# A minibinder against a Nostocales response regulator

The target was a Nostocales response regulator with a CheY-like receiver domain and a winged-helix DNA-binding domain, although the sequence used may cover only one domain. The site combined an exposed strand, neighbouring helices and parts of the N-terminal segment. Nothing was measured experimentally: all structures and binding effects were computational predictions.

Target sequence: MTSSGIEWSKLGGKYIVANSSEGLHPQNVTYHFYSLAGLHILVVDDNDDSLFLTACILESYGINVSTATSALQALEAIAQFKFDVLIFDIAMPDIDGYSLIRKVRENQLSEVRNIPAIALTALGSEESRNMALISGFQSYINKPIDPSILITELMKIMKSSASENGKELA

Starting binder, 86 residues: GSVSFSLKEGEKETLSQDDYDIEITLISADDKGNREFLVTVTDKKTGQKYAALVDLKLKKGESEIVTAPLPVNNGELPVTFEMTAN

The predicted pose of the binder on its target:
Amino acid sequence: MTSSGIEWSKLGGKYIVANSSEGLHPQNVTYHFYSLAGLHILVVDDNDDSLFLTACILESYGINVSTATSALQALEAIAQFKFDVLIFDIAMPDIDGYSLIRKVRENQLSEVRNIPAIALTALGSEESRNMALISGFQSYINKPIDPSILITELMKIMKSSASENGKELA
Amino acid sequence: GSVSFSLKEGEKETLSQDDYDIEITLISADDKGNREFLVTVTDKKTGQKYAALVDLKLKKGESEIVTAPLPVNNGELPVTFEMTAN
């Protein structure tokens, strides 16, 4: 194996490669490389085992993870730190994830109000998915968490956020 | 050499090359031939993981040879495989 020519650190973790180095490259293929290292993600779940698992998956990609076990704790964290993505469990006592994301979307600061968010749910119904979207989530993931699905949804959210800001790397 | 496989949505194939484990997952496929794959690489020495999302357009039954240049520590790992859409 030999490697040269691409440096992740130069692009701040965002990188998209179109490559035709050795001959005809199929024009119907697009590669999206988003470095996840260095992202700061807040994970909120009242179940310690779920919280630990989600954090471990994310941390294996070099992500900085903050955790909260309640909606109140999450709001305190959001008031103190800047996050790139929010991941909220829906089924939490007192203030559930739907209510939590609505509070975030009502924040006076646009940089908080617009943080991309993923819902975690034990229910995989169309009704649950639609409720998450209406409440202000960009996507949802069924529990138990499949690492491939989590990373895919995360990369999709980062892709959409980059396009929306007009700083998409080709 | 080349590795040839067919995947249904949610299915994975795994490869090992040198110090890396490589996992290729068909994430989604639509009726227009669009396919989305996650390529994940694990550095076996450190446990560090890397990922690339690959968008590919294939008609059912077609195959393409794909080379995904995954950026790993201090370089790039070119991962080449043949994919067949089911």

At the start, binder strand 4 paired with the target backbone from Asn28 to His32, and strand 5 lay against target Tyr31. Strands 1 to 3 reached the target's helical face around Ser148. A script chose the binder substitutions, applying each set to the running best.

## The paired strand and the helix beside it

The first variant combined Lys32Asp, Thr40Glu and Pro69Glu. Lys32 had no lasting target contact, Thr40 rested against target Tyr61, and Pro69 against target Tyr31 and Phe33. Predicted binding was essentially unchanged, and the starting design stayed. In a different pose, Glu40 hydrogen-bonded to target Tyr61 and Glu69 paired with the backbone of target Tyr31 and Phe33, which proline, lacking an amide hydrogen, cannot fully do. The new bonds may only have offset lost packing.

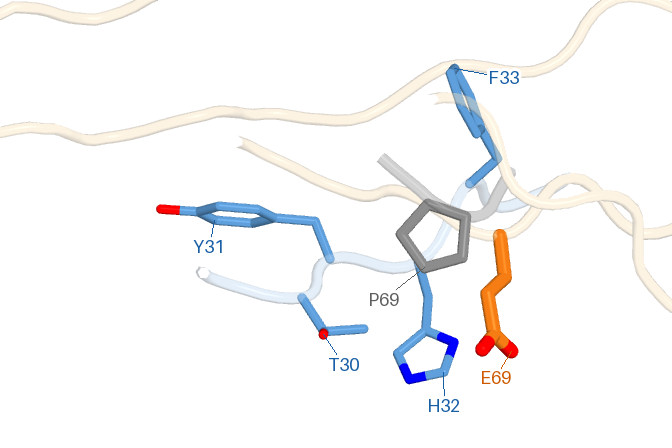
Pro69Glu beside target Tyr31 and Phe33, with the old binder laid onto the new pose, the old side chain gray, the new one orange and target residues blue. Dashes in these pictures mark polar contacts in a single prediction; the text follows the consensus of the predictions, so the two can differ.

Gly1Asp came with Gln48Leu. Gly1 was free of the target, while Gln48 hydrogen-bonded to the backbone of target Ser60. The pair was predicted to strengthen binding and became the running best. Asp1 grazed target Gly13, and Leu48 brushed target Glu59, Ser60 and Gly62. The pose shifted, bringing binder Phe5, Leu15 and Ile24 against target Trp8. That nonpolar packing may have helped, but neither substitution could be credited alone.

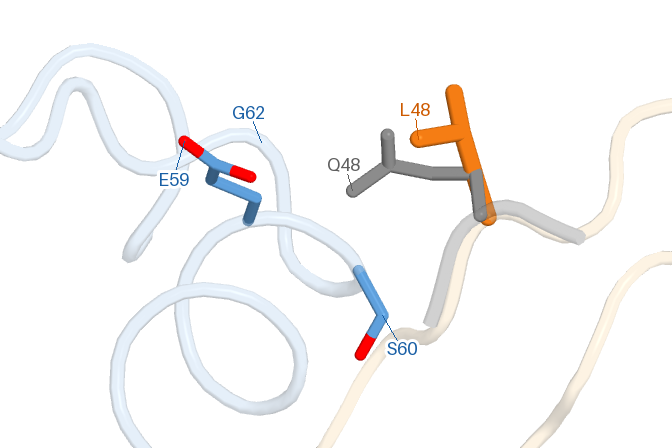
Gln48Leu near target Glu59, Ser60 and Gly62, with the old binder overlaid on the new pose.

## The rim of the site

Glu23Gln and Ile65Val replaced a hydrogen-bond partner of target Ser148 and a residue skimming target Leu11 and Pro26, respectively. They were predicted to be tolerated, without gain, and were not kept. Gln23 only grazed target Ser148 and Val65 target Pro26, suggesting that the original hydrogen bond was dispensable.

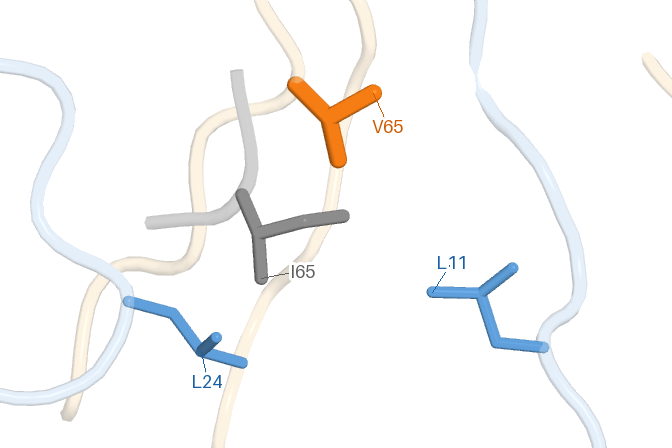
Ile65Val with target Leu11 and Leu24.

Asp31Lys reversed the charge of a loop residue in faint contact with target Met1. The variant ranked level with the running best and was set aside. Lys31 found no lasting partner, consistent with a peripheral position.

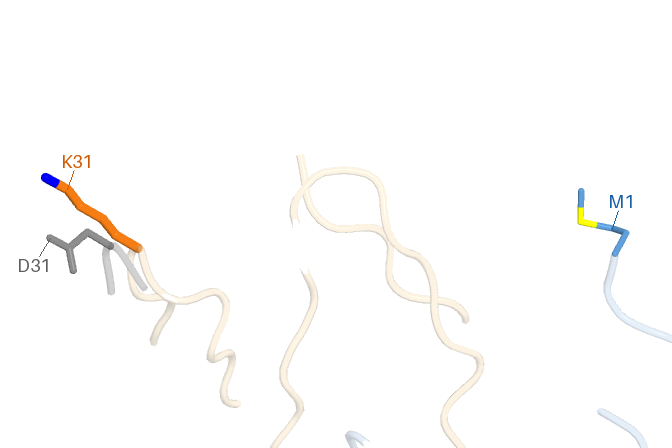
Asp31Lys near target Met1.

## Along the target's N-terminal segment

Gln17Ile was paired with Tyr20Leu. Gln17 lay against target Tyr15, whereas Tyr20 had no persistent contact. Together they were predicted to weaken binding and were dropped. Ile17 met target Leu11, and Leu20 stayed clear. As the pose moved, binder Phe37 left target Ile6 and binder Leu38 left target Ile151, possibly accounting for the decline.

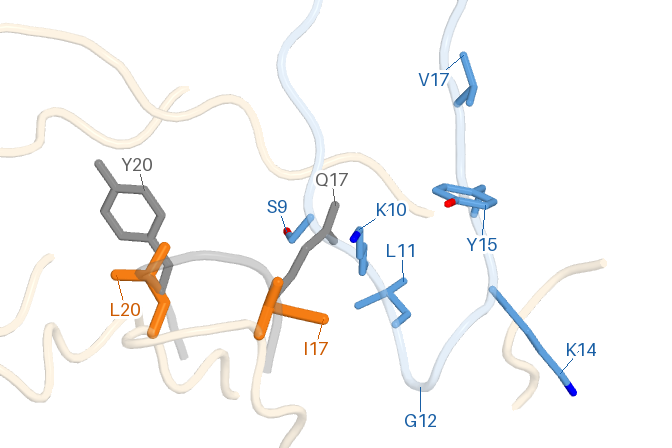
Gln17Ile and Tyr20Leu with target residues including Leu11 and Tyr15.

Glu82Arg altered a strand 6 residue whose backbone paired with target Ser9. Predicted binding held steady, so the running best stood. Arg82 paired instead with target Glu7 and formed a salt bridge to it, while nearby contacts formed with target Ser3, Ser4 and Ile6. Exposed salt bridges often gain little over solvation, which may explain the result.

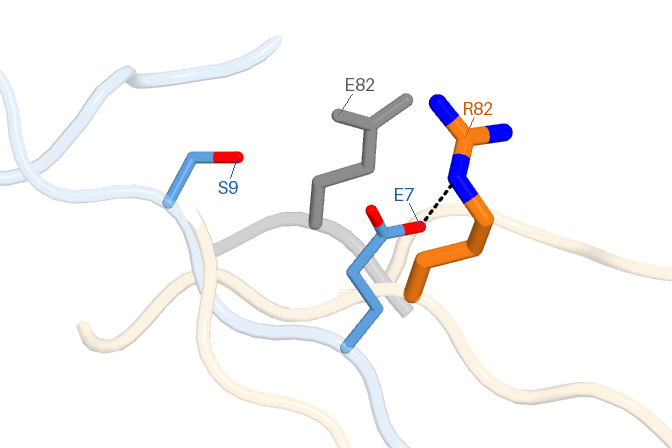
Glu82Arg with target Glu7 and Ser9.

Tyr20Leu was then tried alone, at a position outside the interface. It ranked lower and was discarded. Leu20 also made no contact, but the shifted pose separated binder Leu53 from target Thr152 and binder Met83 from target Ile6, while binder Ser2 met target Glu7. Both variants carrying Leu20 declined, so tyrosine may have supported the binder's own structure.

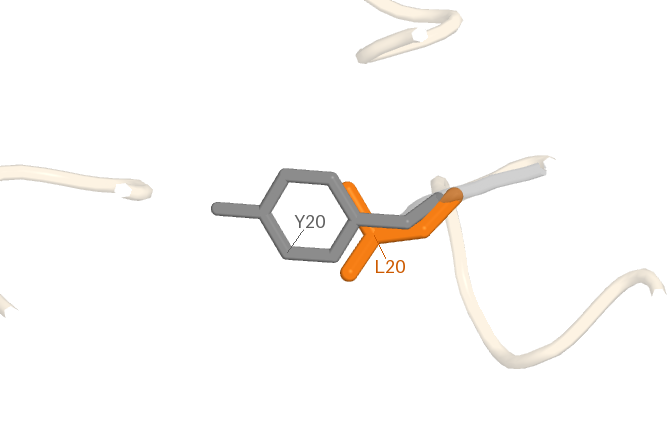
Tyr20Leu, with the old binder overlaid on the new pose and no target residue close enough to draw.

Phe5Arg and Gln17Trp came next. Phe5 had backbone pairing and side-chain packing with target Trp8, and Gln17 sat against target Tyr15. The ranking was much the same, and neither was retained. Arg5 paired with the backbone of target Ile6, Trp17 lay on target Gly13, and binder Ala68 reached target Tyr31. The N-terminal segment seemed to accept several arrangements.

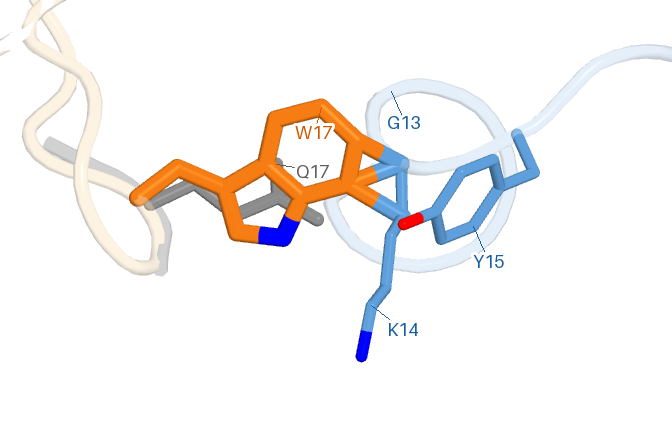
Gln17Trp with target Gly13, Lys14 and Tyr15, the old binder overlaid on the new pose.

Pro78Val replaced a residue resting on target Ala18. It was predicted to be neutral and was not adopted. Val78 lightly touched target Tyr15, Val17 and Asn19, while binder Leu48 settled against target Tyr61 and binder Ser6 hydrogen-bonded to target Ser3. These small gains and losses apparently balanced.

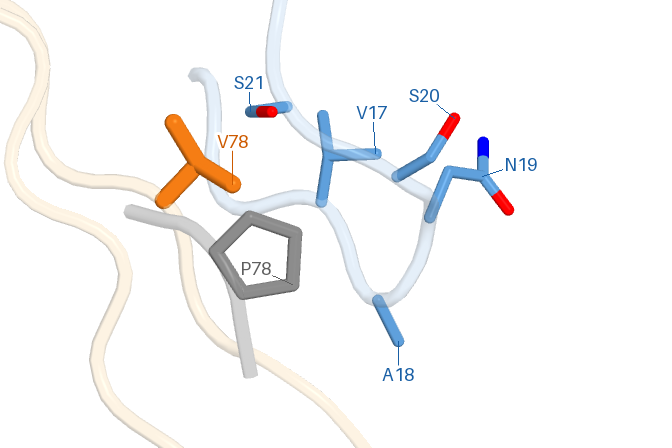
Pro78Val beside target Val17 to Ser21.

Leu7Ala shortened a loop residue whose backbone paired with target Ile6. The variant ranked alongside the running best, which stayed. Ala7 made no lasting contact, and the pose shifted: binder Phe5, Leu15 and Ile24 all left target Trp8, while binder Ala68 met target Tyr31. The cluster around that tryptophan therefore appeared replaceable.

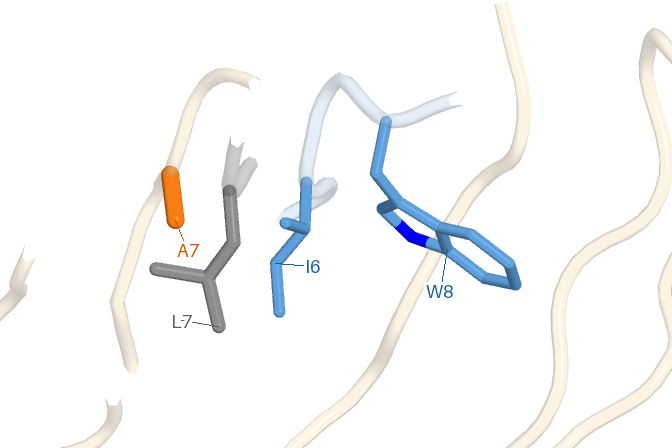
Leu7Ala with target Ile6 and Trp8.

## Target Tyr31 and the binder's loops

Leu15Phe, Phe37Leu and Ala52Met were introduced together. Leu15 contacted target Trp8 and Tyr15, Phe37 contacted target Ile6, and Ala52 just reached target His32, Phe33 and Met155. This set was predicted to boost binding and was carried forward. Phe15 and Leu37 lay clear of the target, while Met52 pressed against target Tyr31, as did binder Ala68. In the shifted pose, binder Thr25 hydrogen-bonded to target Ser148 and binder Ile27 nestled against it, although contacts with target Trp8 and Val29 were lost. Flexible, nonpolar methionine suits an aromatic face, but its contribution was not isolated.

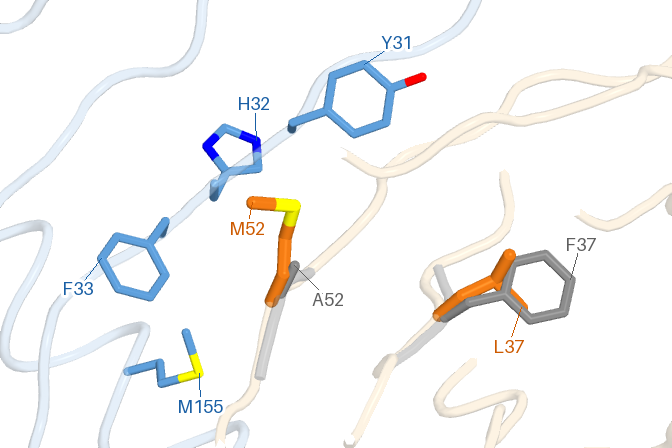
Ala52Met and Phe37Leu with target Tyr31, His32, Phe33 and Met155, the old binder overlaid on the new pose.

Asn74Asp and Glu76Arg changed a residue grazing target Lys10 and another lying against target Trp8. The combination was predicted to be damaging and was rejected. Neither new residue held a contact. The pose moved, gaining packing at target Pro26 and Val29 but taking binder Val66, Ala68 and Pro69 off target Tyr31. Uncovering that ring was a plausible cause.

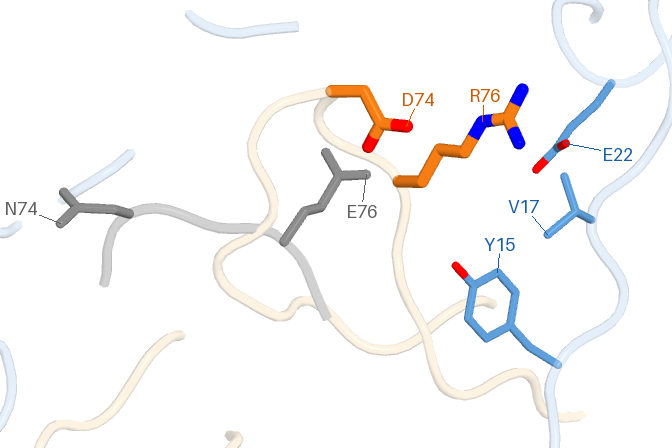
Glu76Arg and Asn74Asp with target Tyr15, Val17 and Glu22, the old binder overlaid on the new pose.

Asp31Lys was tried again, now on a background where Asp31 had no persistent target contact. It ranked higher and became the running best. The pose shifted, but Lys31 also stayed clear, so contacts did not explain the gain. Its earlier neutral result suggested that the effect depended on context.

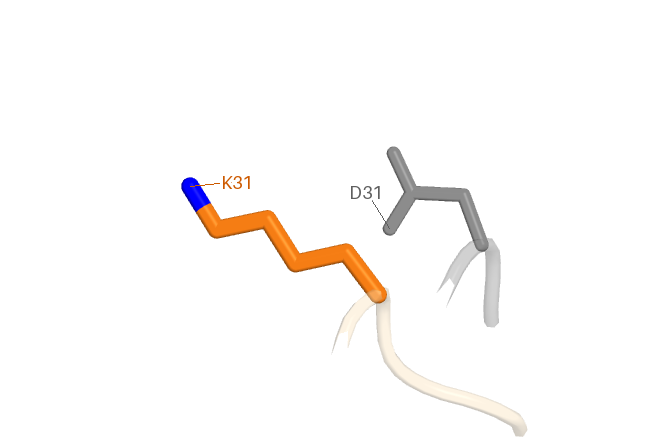
Asp31Lys, with no target residue close enough to draw.

## Around target Asn28 and Val29

Leu38Ile accompanied Leu56Lys. Leu38 sat against target Ser148, and Leu56 brushed target Asn28 and Val29. Predicted binding diminished sharply, and both were discarded. Ile38 met target Ile151 and Thr152, while Lys56 lay along target Val29 and hydrogen-bonded to the backbone of target Gln27. The shifted pose lost a hydrogen bond from the backbone of binder Lys57 to target Asn28. This end of the strand may have been disturbed, though either substitution could have been responsible.

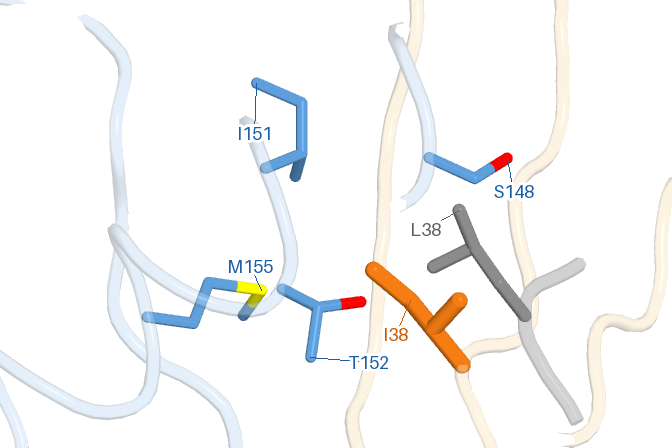
Leu38Ile with target Ser148, Ile151, Thr152 and Met155.

Val66Tyr enlarged a residue seated against target Val29 and Tyr31. The variant ranked lower and was not kept. Tyr66 contacted target Pro26 and Val29 but no longer Tyr31, and the pose shifted, breaking the same bond from binder Lys57. The ring was probably too bulky for valine's place.

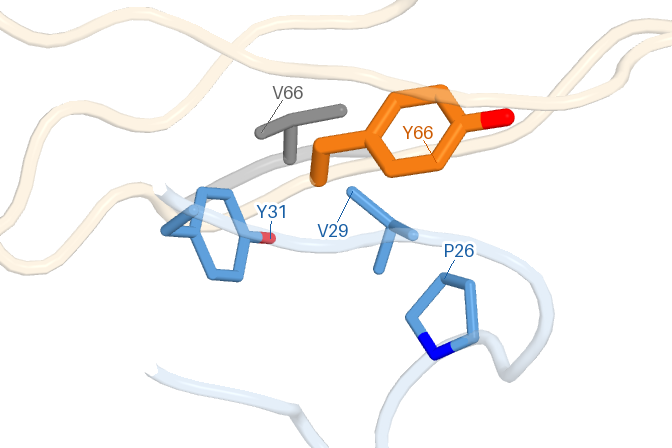
Val66Tyr with target Pro26, Val29 and Tyr31.

Leu56Phe changed only the leucine that skimmed target Asn28 and Val29. It was predicted to weaken binding severely and was dropped. Phe56 packed against target Val29 and binder Asp55 against target His32, but the pose moved, binder Thr25 left target Ser148, and the bond from binder Lys57 broke again. Both replacements of Leu56 were longer than leucine, suggesting that its fit mattered more than additional contact.

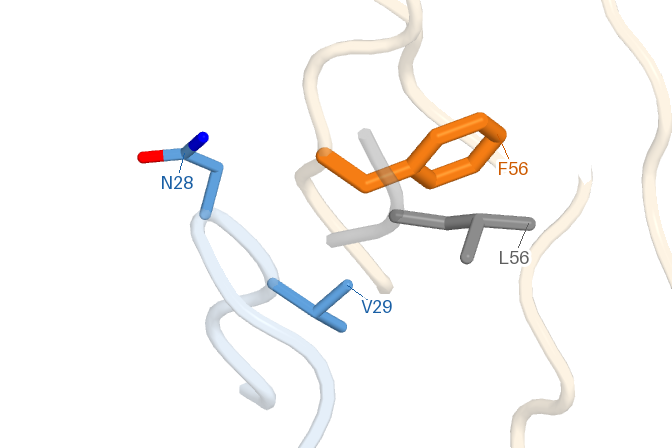
Leu56Phe with target Asn28 and Val29.

## The assembled interface

The overall best design carried Gly1Asp, Leu15Phe, Asp31Lys, Phe37Leu, Gln48Leu and Ala52Met. It ranked far higher than the start, with a confidently predicted interface.

Final binder: DSVSFSLKEGEKETFSQDDYDIEITLISADKKGNRELLVTVTDKKTGLKYAMLVDLKLKKGESEIVTAPLPVNNGELPVTFEMTAN

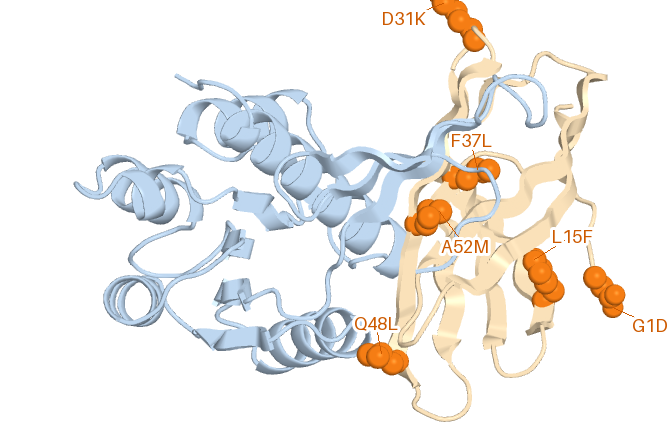
The final complex, with the target pale blue, the binder pale orange and side chains that differ from the start as orange spheres.

The predictions favored a binder strand pairing through Leu53, Asp55 and Lys57 with target His32, Thr30 and Asn28. Target Tyr31 was best covered by nonpolar side chains, supplied by binder Met52, Val54, Val66, Ala68 and Pro69.

On the helical face, the favored design offered target Ser148 polar partners at binder Lys12, Glu23 and Thr25, with nonpolar Ile27 and Leu38 alongside and Leu53 against target Thr152 and Met155. Binder Lys12 and Glu36 formed salt bridges with target Asp146 and Lys156, while binder Thr40, Leu48 and Lys49 lay against target Tyr61. Most of these positions were never tested alone.

The predictions argued against longer side chains at binder position 56, a large ring at 66, leucine in place of binder Tyr20, and poses that uncovered target Tyr31 or loosened the hold on target Asn28. Extra contacts along the target's N-terminal segment brought no consistent predicted benefit.